Binder design against a C4-type zinc ribbon protein

The target is a C4-type zinc ribbon domain-containing protein from the FCB group of bacteria.

Target sequence: MKEHAVKEELEHLVILNDIELLIDDLGKGNDAIERELGFDVSRKSDLEEARNRTRDKCNADLLRRYDRIRRKYGRVIAPVFDGVCYGCFQRLPTQLAQENRNEEILSCPHCGRFLYFMR

Starting binder sequence: REEEVRERMRRKSRPVARFFRRRILKAIFSGRLDPADDGALSSAILERQRLVTPILPARYRRLRAQ

Here is the predicted structure of the unmutated complex.
Amino acid sequence: MKEHAVKEELEHLVILNDIELLIDDLGKGNDAIERELGFDVSRKSDLEEARNRTRDKCNADLLRRYDRIRRKYGRVIAPVFDGVCYGCFQRLPTQLAQENRNEEILSCPHCGRFLYFMR
Amino acid sequence: REEEVRERMRRKSRPVARFFRRRILKAIFSGRLDPADDGALSSAILERQRLVTPILPARYRRLRAQ
């Protein structure tokens, strides 16, 4: 059955975006967490390997779109609440604002981010 | 002003998202979460999304209602 593959692929992108942001957080030389716990190269390496494994699960065409947005904004996945894209905080067209659209791969017409509809 | 509210929300949402990401980092460095375990890492990430969910809409509504 193919209906879950589209939703599953969206989840892969959600997971990938957070892993990459976690790696970014470590790379900024930030701060209380890194000083308190110490910088651990093996833990960053583990995260980078998780990133690579997650990228291998992603659809290649979607990953190309993901990477383009990732370079522009950093945050690629935008939750949707009350018809609003929580990436750019602009209201979505009514057709796009309907509930339960996570079985489709949809993008915000204003910022291009992948939409994740929250319940 | 609509654009001013959106700009304020963009600035205020970054610390919320970062706070919950830092909780994941703390769990990794303390040994509570193994990043080599894809299931555990994915579950923690998806749970973070659930924790952030009610915070952002409530904050957005407050900014618009000011």

Every structure here is a computed model, and every binding outcome is a prediction drawn from such models rather than a measurement.

The first mutant carries Tyr60→Arg in the binder's second helix, and the predicted verdict is strongly destabilizing for binding. In the parent, meaning the best design so far, Tyr60 rests against target Tyr86 and Phe89. With arginine, the binder cannot be placed reliably. A flexible, charged side chain is probably a poor substitute for a ring among other rings.

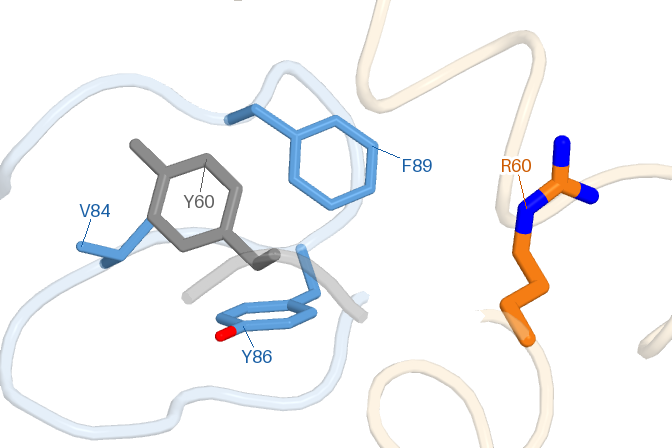
Tyr60→Arg overlaid on the parent's pose near target Val84, Tyr86 and Phe89, with the old side chain gray, the new one orange and target residues blue. These views use one predicted model apiece and draw its polar contacts as dashes; the discussion ignores those that don't recur across predictions.

With Met9→Phe, Ala36→Val and Leu56→Phe, the complex is likely much looser than the parent's. Met9, in the first helix, lies on target Phe89; Ala36, in the loop between the helices, grazes target Arg53; and Leu56, in the second helix, meets target Tyr86. All three swaps add bulk, so crowding is plausible, but no dependable model emerges to show where.

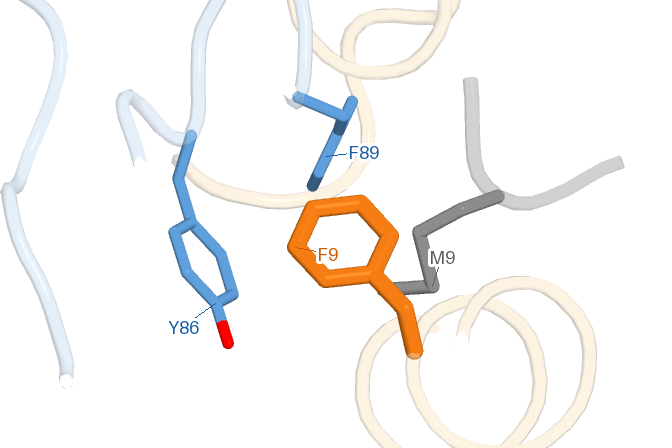
Met9→Phe overlaid on the parent's pose, with target Tyr86 and Phe89.

Binding after Ala17→Asn, Leu46→Phe and Gln49→Asn is predicted to be better than the parent's. Leu46 only brushes target Val14, whereas Phe46 packs against target Glu11, Val14 and Ile15. Position 49 loosens its hold on target Val14, and position 17 stays at the fringe of target Arg75. Elsewhere, binder Asp38 and Ile45 each give up some packing. The broad ring covering more nonpolar surface is the likeliest source of the gain, though it is not tested alone. This mutant becomes the parent.

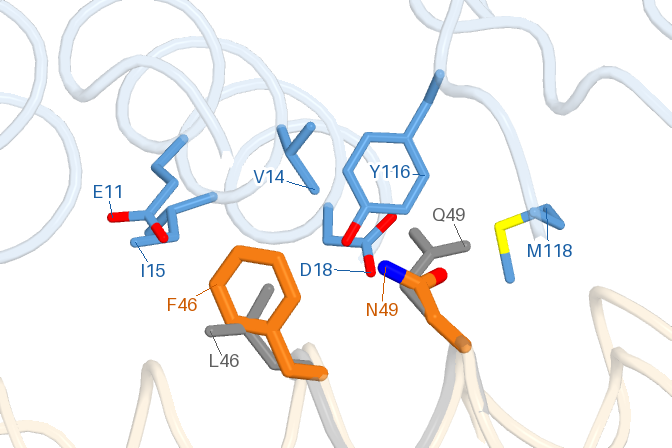
Leu46→Phe and Gln49→Asn, with target Glu11, Val14, Ile15, Asp18, Tyr116 and Met118.

For Met9→Phe on its own, predicted binding is far lower. The ring keeps methionine's contact with target Phe89 and also reaches target Tyr86, so the contacts do not explain the loss. Perhaps a flexible methionine fits where a rigid ring cannot settle comfortably. Touching more of the target does not guarantee a better design.

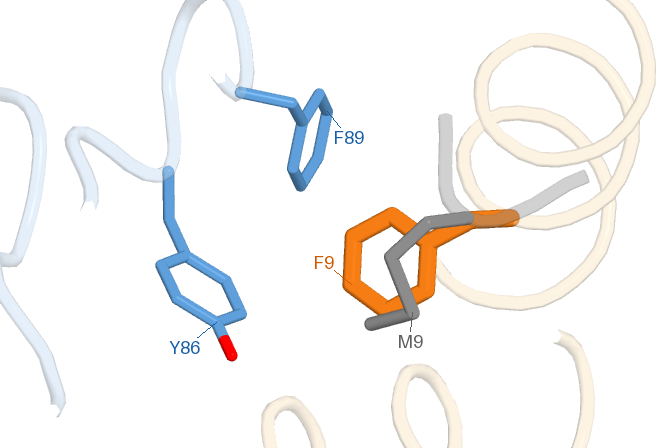
Met9→Phe, with target Tyr86 and Phe89.

The next mutant combines Arg10→Gln, Lys26→Glu and Leu41→Val, and is predicted to be strongly destabilizing for binding. In the parent, Arg10 hydrogen-bonds to the backbone of target Cys88 and leans on target Phe89, Lys26 touches target Leu37, and Leu41 sits against target Ile19. The mutant's position is uncertain. Shortening the side chains at 10 and 41 could cost contacts, but the swaps cannot be separated.

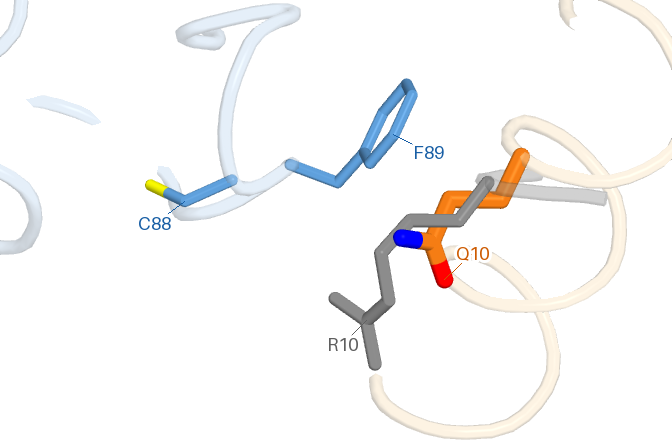
Arg10→Gln, with target Cys88 and Phe89.

The complex bearing Arg6→Pro, Lys12→Ala and Asn49→His is likely tighter than the parent's. Pro6 keeps the contact with target Phe89 but drops target Gln90, and position 12 has no steady partner either way. His49 packs on target Val14 and Tyr116, where asparagine made only glancing contacts, so its ring may fill the space better. The gain comes even though binder Arg10 loses its hydrogen bond, Tyr60 leaves target Phe89, and Arg64 approaches the like-charged target Arg91. All three swaps are carried forward.

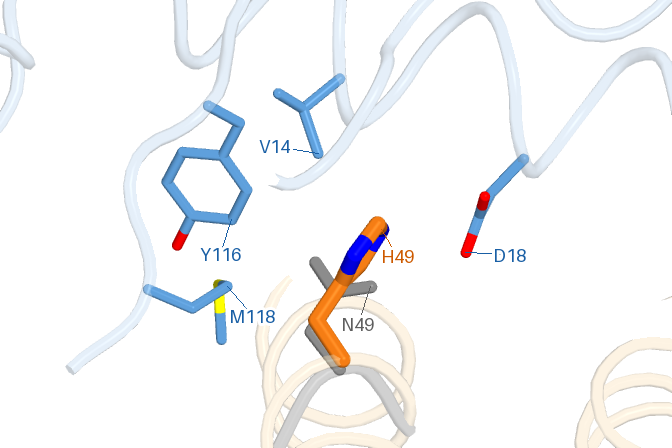
Asn49→His, with target Val14, Asp18, Tyr116 and Met118.

Binding after Pro6→Arg, His49→Asn and Thr53→Val is expected to be far worse than the parent's. Arg6 regains target Gln90, while Asn49 gives up histidine's packing on target Val14 and Tyr116. Val53 touches target Phe81 and Met118, just as threonine does. Undoing two recent swaps may account for the drop, but removing the threonine hydroxyl could also contribute.

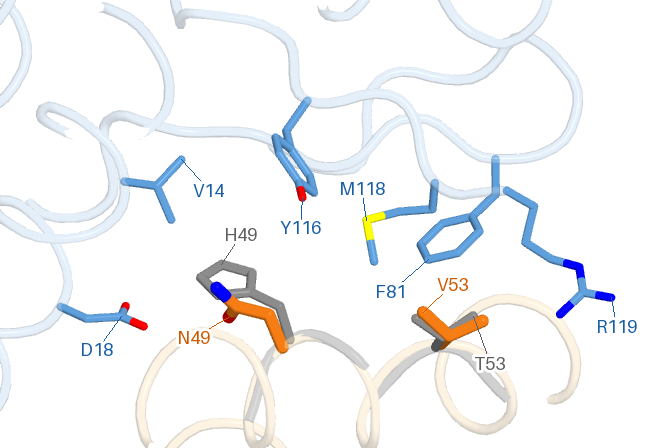
His49→Asn and Thr53→Val, with target Val14, Asp18, Phe81, Tyr116, Met118 and Arg119.

For Leu25→Met, Pro35→Leu and Leu56→Met, predicted binding is lower. Met25, in the first helix, keeps target Leu22 and Leu26 but trades target Ile33 for Leu47, which binder Ile28 stops touching. Positions 35 and 56 keep their partners. The contacts change too little to give a clear cause, although two flexible methionines and a loop without its proline may be harder to hold in place.

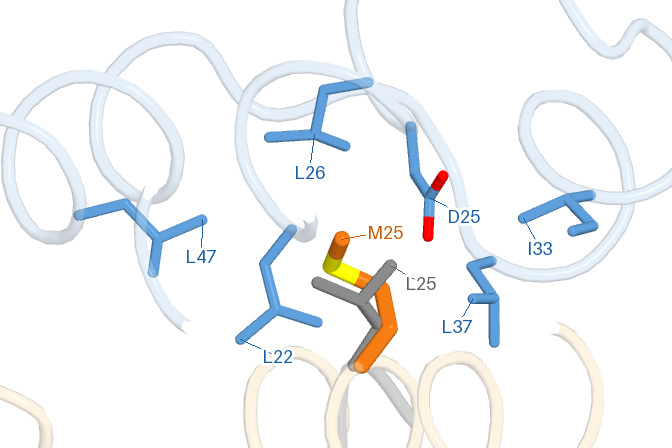
Leu25→Met, with target Leu22, Asp25, Leu26, Ile33, Leu37 and Leu47.

The single swap Leu56→Glu is predicted to be strongly destabilizing for binding. Leucine lies against target Tyr86, whereas glutamate finds no lasting partner. Other contacts shift too: binder Thr53 moves from target Phe81 to Pro79, His49 loses target Tyr116, and Arg22 loses target Ile33. A carboxylate prefers water to an aromatic face, which probably unsettles this part of the helix.

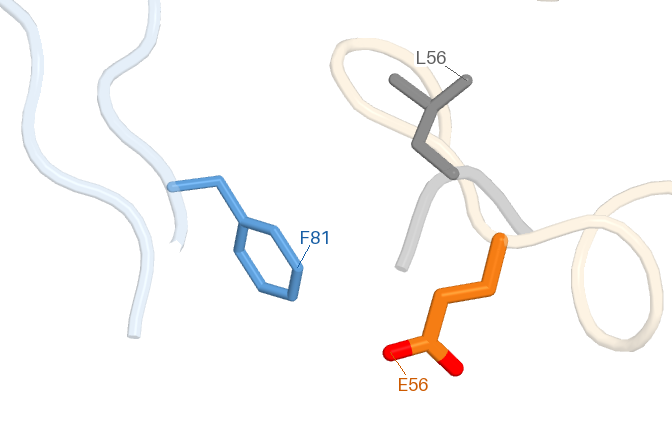
Leu56→Glu, with the parent overlaid on the mutant's pose and target Phe81 drawn.

When Tyr60→Arg is made in the current parent, the complex is likely much looser. Here the tyrosine contacts target Val84 and Tyr86, and arginine again leaves the binder without a credible placement. The same result in two backgrounds suggests that this patch prefers a ring to a positive charge.

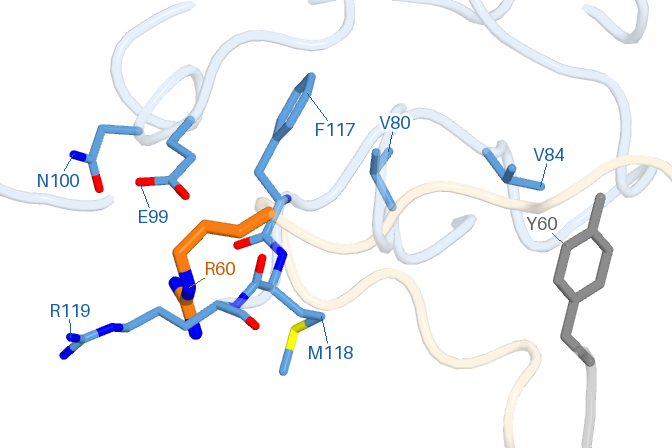
Tyr60→Arg overlaid on the parent's pose, with target Val80, Val84, Glu99, Asn100, Phe117, Met118 and Arg119.

Binding after Asp38→Glu, Phe46→Tyr and Leu56→Val is predicted to be far worse than the parent's. Asp38 forms salt bridges with target Arg53 and Lys57, Phe46 covers target Glu11, Val14, Ile15 and Tyr116, and Leu56 meets target Tyr86. No trustworthy complex is obtained. Each swap looks conservative, yet a longer acid, an added hydroxyl or a shorter branched side chain could each spoil a close fit.

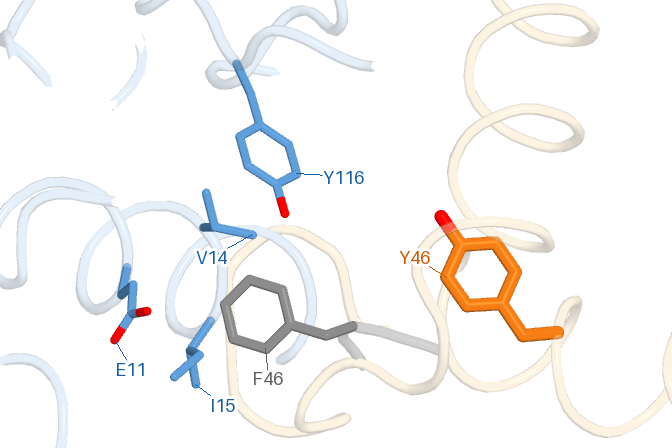
Phe46→Tyr overlaid on the parent's pose, with target Glu11, Val14, Ile15 and Tyr116.

For Arg21→Asn, Leu25→Met and Ala36→Glu, computed binding is far lower. Arg21 lies along target Leu21 and Leu22 and forms a salt bridge with target Asp25. Asparagine keeps only Leu22 and a hydrogen bond to Asp25. Met25 again trades target Ile33 for Leu47, and Glu36 brings a negative charge close to target Asp46 and Glu49. Losing an attraction while adding a repulsion is a reasonable explanation.

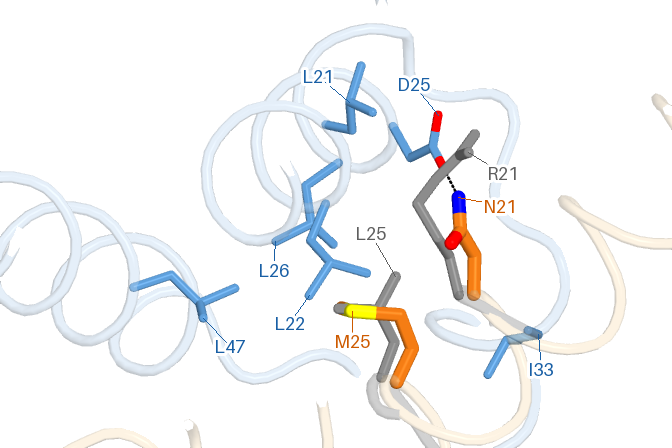
Arg21→Asn and Leu25→Met, with target Leu21, Leu22, Asp25, Leu26, Ile33 and Leu47.

A mutant with Arg21→Met, Leu25→Arg and Phe46→Ile is predicted to be destabilizing for binding. Met21 still packs but cannot form the salt bridge. Arg25 pairs with target Asp25 and Glu34 at the cost of target Leu22 and Ile33, and binder Arg22 also pairs with Asp25. Ile46 only skims the surface that phenylalanine covers. The new charge pairs apparently do not repay the lost packing.

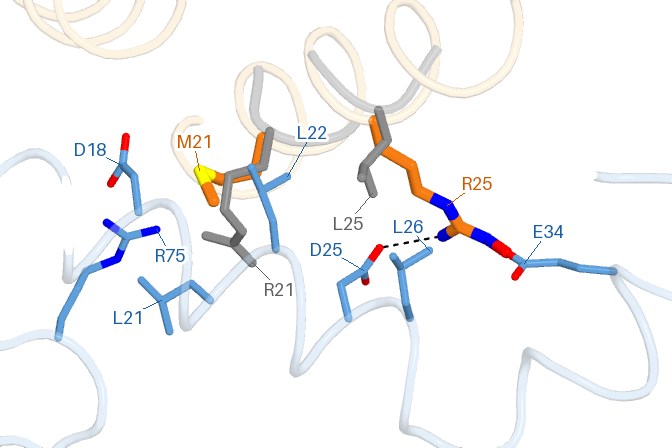
Arg21→Met and Leu25→Arg, with target Asp18, Leu21, Leu22, Asp25, Leu26, Glu34 and Arg75.

The complex bearing Pro57→Ala is likely tighter than the parent's. Both residues touch target Phe81, while binder His49 loses target Tyr116 and Tyr60 loses target Tyr86, so the contacts do not explain the gain. Position 57 lies within the second helix, where proline cannot donate a backbone hydrogen bond. Alanine can, and may allow a more regular helix. This mutant becomes the parent.

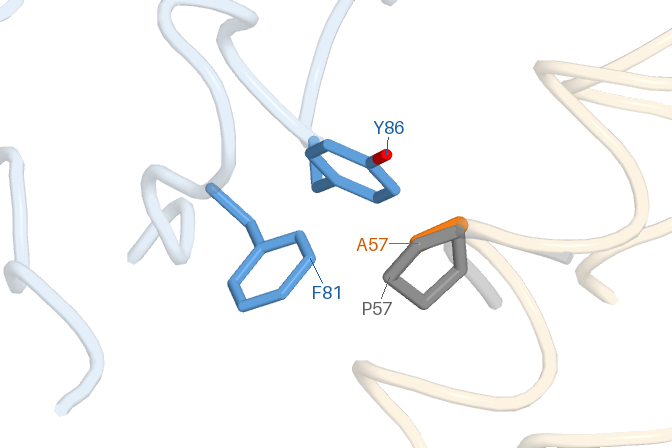
Pro57→Ala, with target Phe81 and Tyr86.

Binding after Arg22→Gln, Leu25→Phe and Phe46→Met is expected to be worse than the parent's. Position 22 has no steady contact before or after. Phe25 adds target Asp25 to leucine's partners, but Met46 loses target Glu11 and Ile15, and binder Arg21 nears the like-charged target Arg75. Reduced coverage at 46 would fit the earlier isoleucine result, although neither swap is isolated.

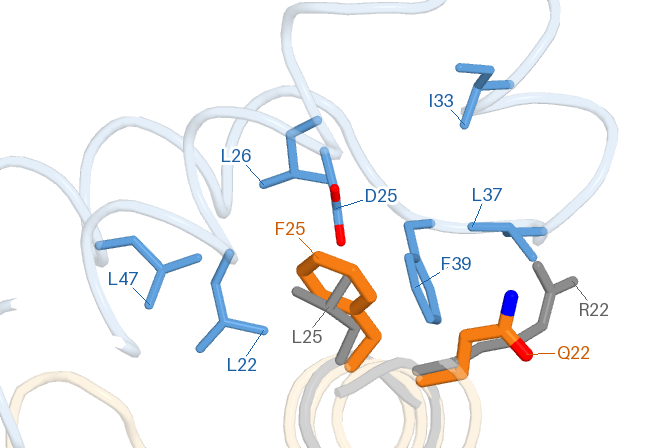
Arg22→Gln and Leu25→Phe, with target Leu22, Asp25, Leu26, Ile33, Leu37, Phe39 and Leu47.

For Arg22→Lys, Pro35→Lys and His49→Val, predicted binding is far lower. In this parent, Arg22 has no fixed partner, Pro35 rests on target Asp46 and Leu47, and His49 hydrogen-bonds to target Asp18. The mutant cannot be positioned with any certainty. Valine cannot make that hydrogen bond and lysine lacks proline's rigidity, so either could matter.

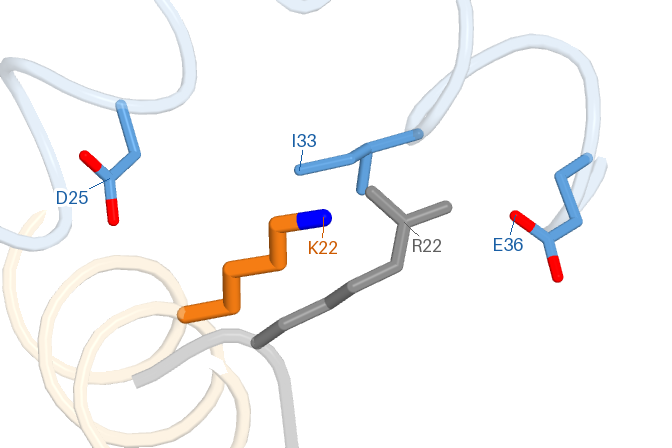
Arg22→Lys overlaid on the parent's pose, with target Asp25, Ile33 and Glu36.

The combination of Lys26→Glu, Phe29→Ala and His49→Asn is predicted to be neutral for binding. Ala29 loses target Leu26 but keeps target Leu37 and Phe39, and its backbone hydrogen-bonds to target Arg43. Glu26 picks up target Leu37, and Asn49 preserves the bond to target Asp18. Binder Leu25 and Ile28 now reach target Phe39, which may compensate for the missing ring. This also suggests that Glu26 and Asn49 are not harmful in every setting. The parent is retained.

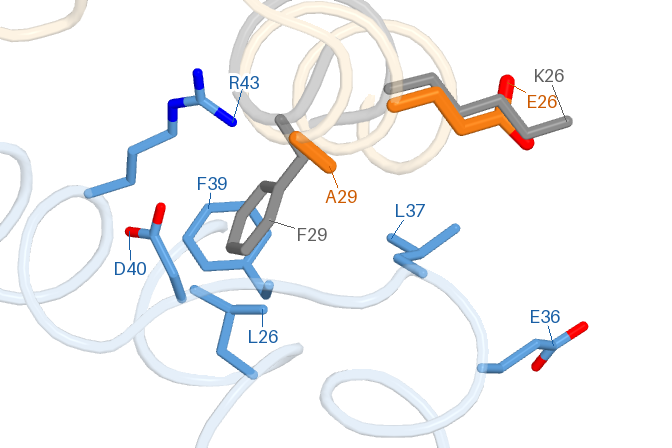
Lys26→Glu and Phe29→Ala, with target Leu26, Glu36, Leu37, Phe39, Asp40 and Arg43.

With Ile28→Gln, the complex is likely much looser than the parent's. Ile28, late in the first helix, packs against target Arg43 and Leu47, and glutamine yields no convincing arrangement of the two proteins. The site probably needs a compact hydrocarbon side chain, since burying an amide without hydrogen-bond partners is costly.

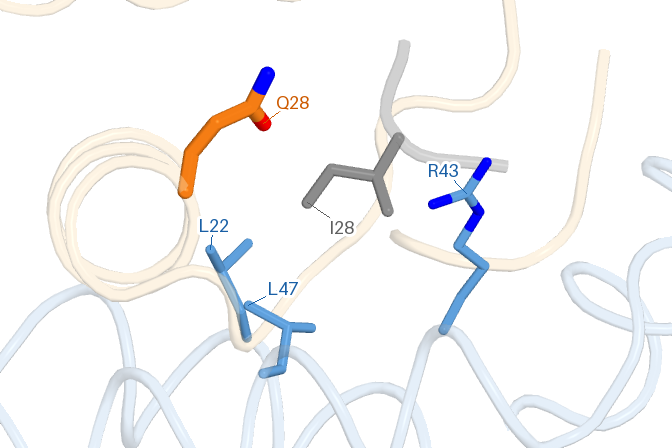
Ile28→Gln overlaid on the parent's pose, with target Leu22, Arg43 and Leu47.

Binding after Ser42→Leu is predicted to be far worse than the parent's. Ser42, in the second helix, sits against target Ile15, and the leucine mutant has no reliable placement. A hydrophobic neighbor might seem to invite leucine, but there is probably room only for a small side chain.

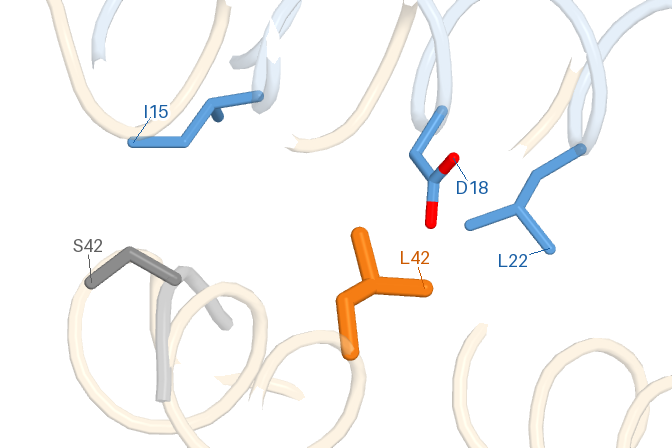
Ser42→Leu overlaid on the parent's pose, with target Ile15, Asp18 and Leu22.

The best design overall is the Pro57→Ala mutant, which is predicted to bind far better than the starting binder. It also carries Arg6→Pro, Lys12→Ala, Ala17→Asn, Leu46→Phe and Gln49→His relative to the start.

Final binder sequence: REEEVPERMRRASRPVNRFFRRRILKAIFSGRLDPADDGALSSAIFERHRLVTPILAARYRRLRAQ

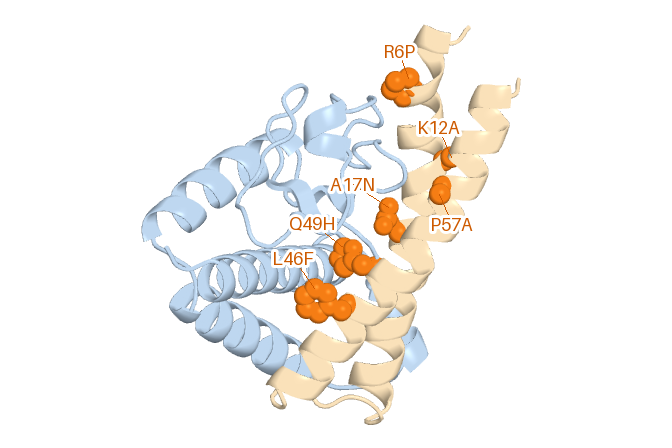
The whole final complex, with the target pale blue, the binder pale orange and side chains that differ from the start as orange spheres.

The predictions favor a binder that covers two kinds of target surface with closely fitted side chains. On the target's helices, they favor nonpolar Leu25 and Ile28 against target Leu22, Leu26 and Leu47, a small residue at 42 against target Ile15, and phenylalanine at 46 over target Val14 and Ile15. On the target's loops, they favor Met9 against target Phe89, Leu56 against target Tyr86, Tyr60 near target Val84, and alanine over proline at 57 beside target Phe81.

Polar pairs complete the modeled interface: binder Arg21 with target Asp25, Asp38 with target Arg53 and Lys57, Arg48 and His49 with target Asp18, and Arg61 with target Asp82. The support for these, and for positions 25 and 46, is less direct, because they change only alongside other swaps or not at all. The clearest predicted liabilities are phenylalanine at 9, glutamine at 28, leucine at 42, glutamate at 56 and arginine at 60, which together argue against extra bulk in close quarters and against polar groups on the nonpolar patches.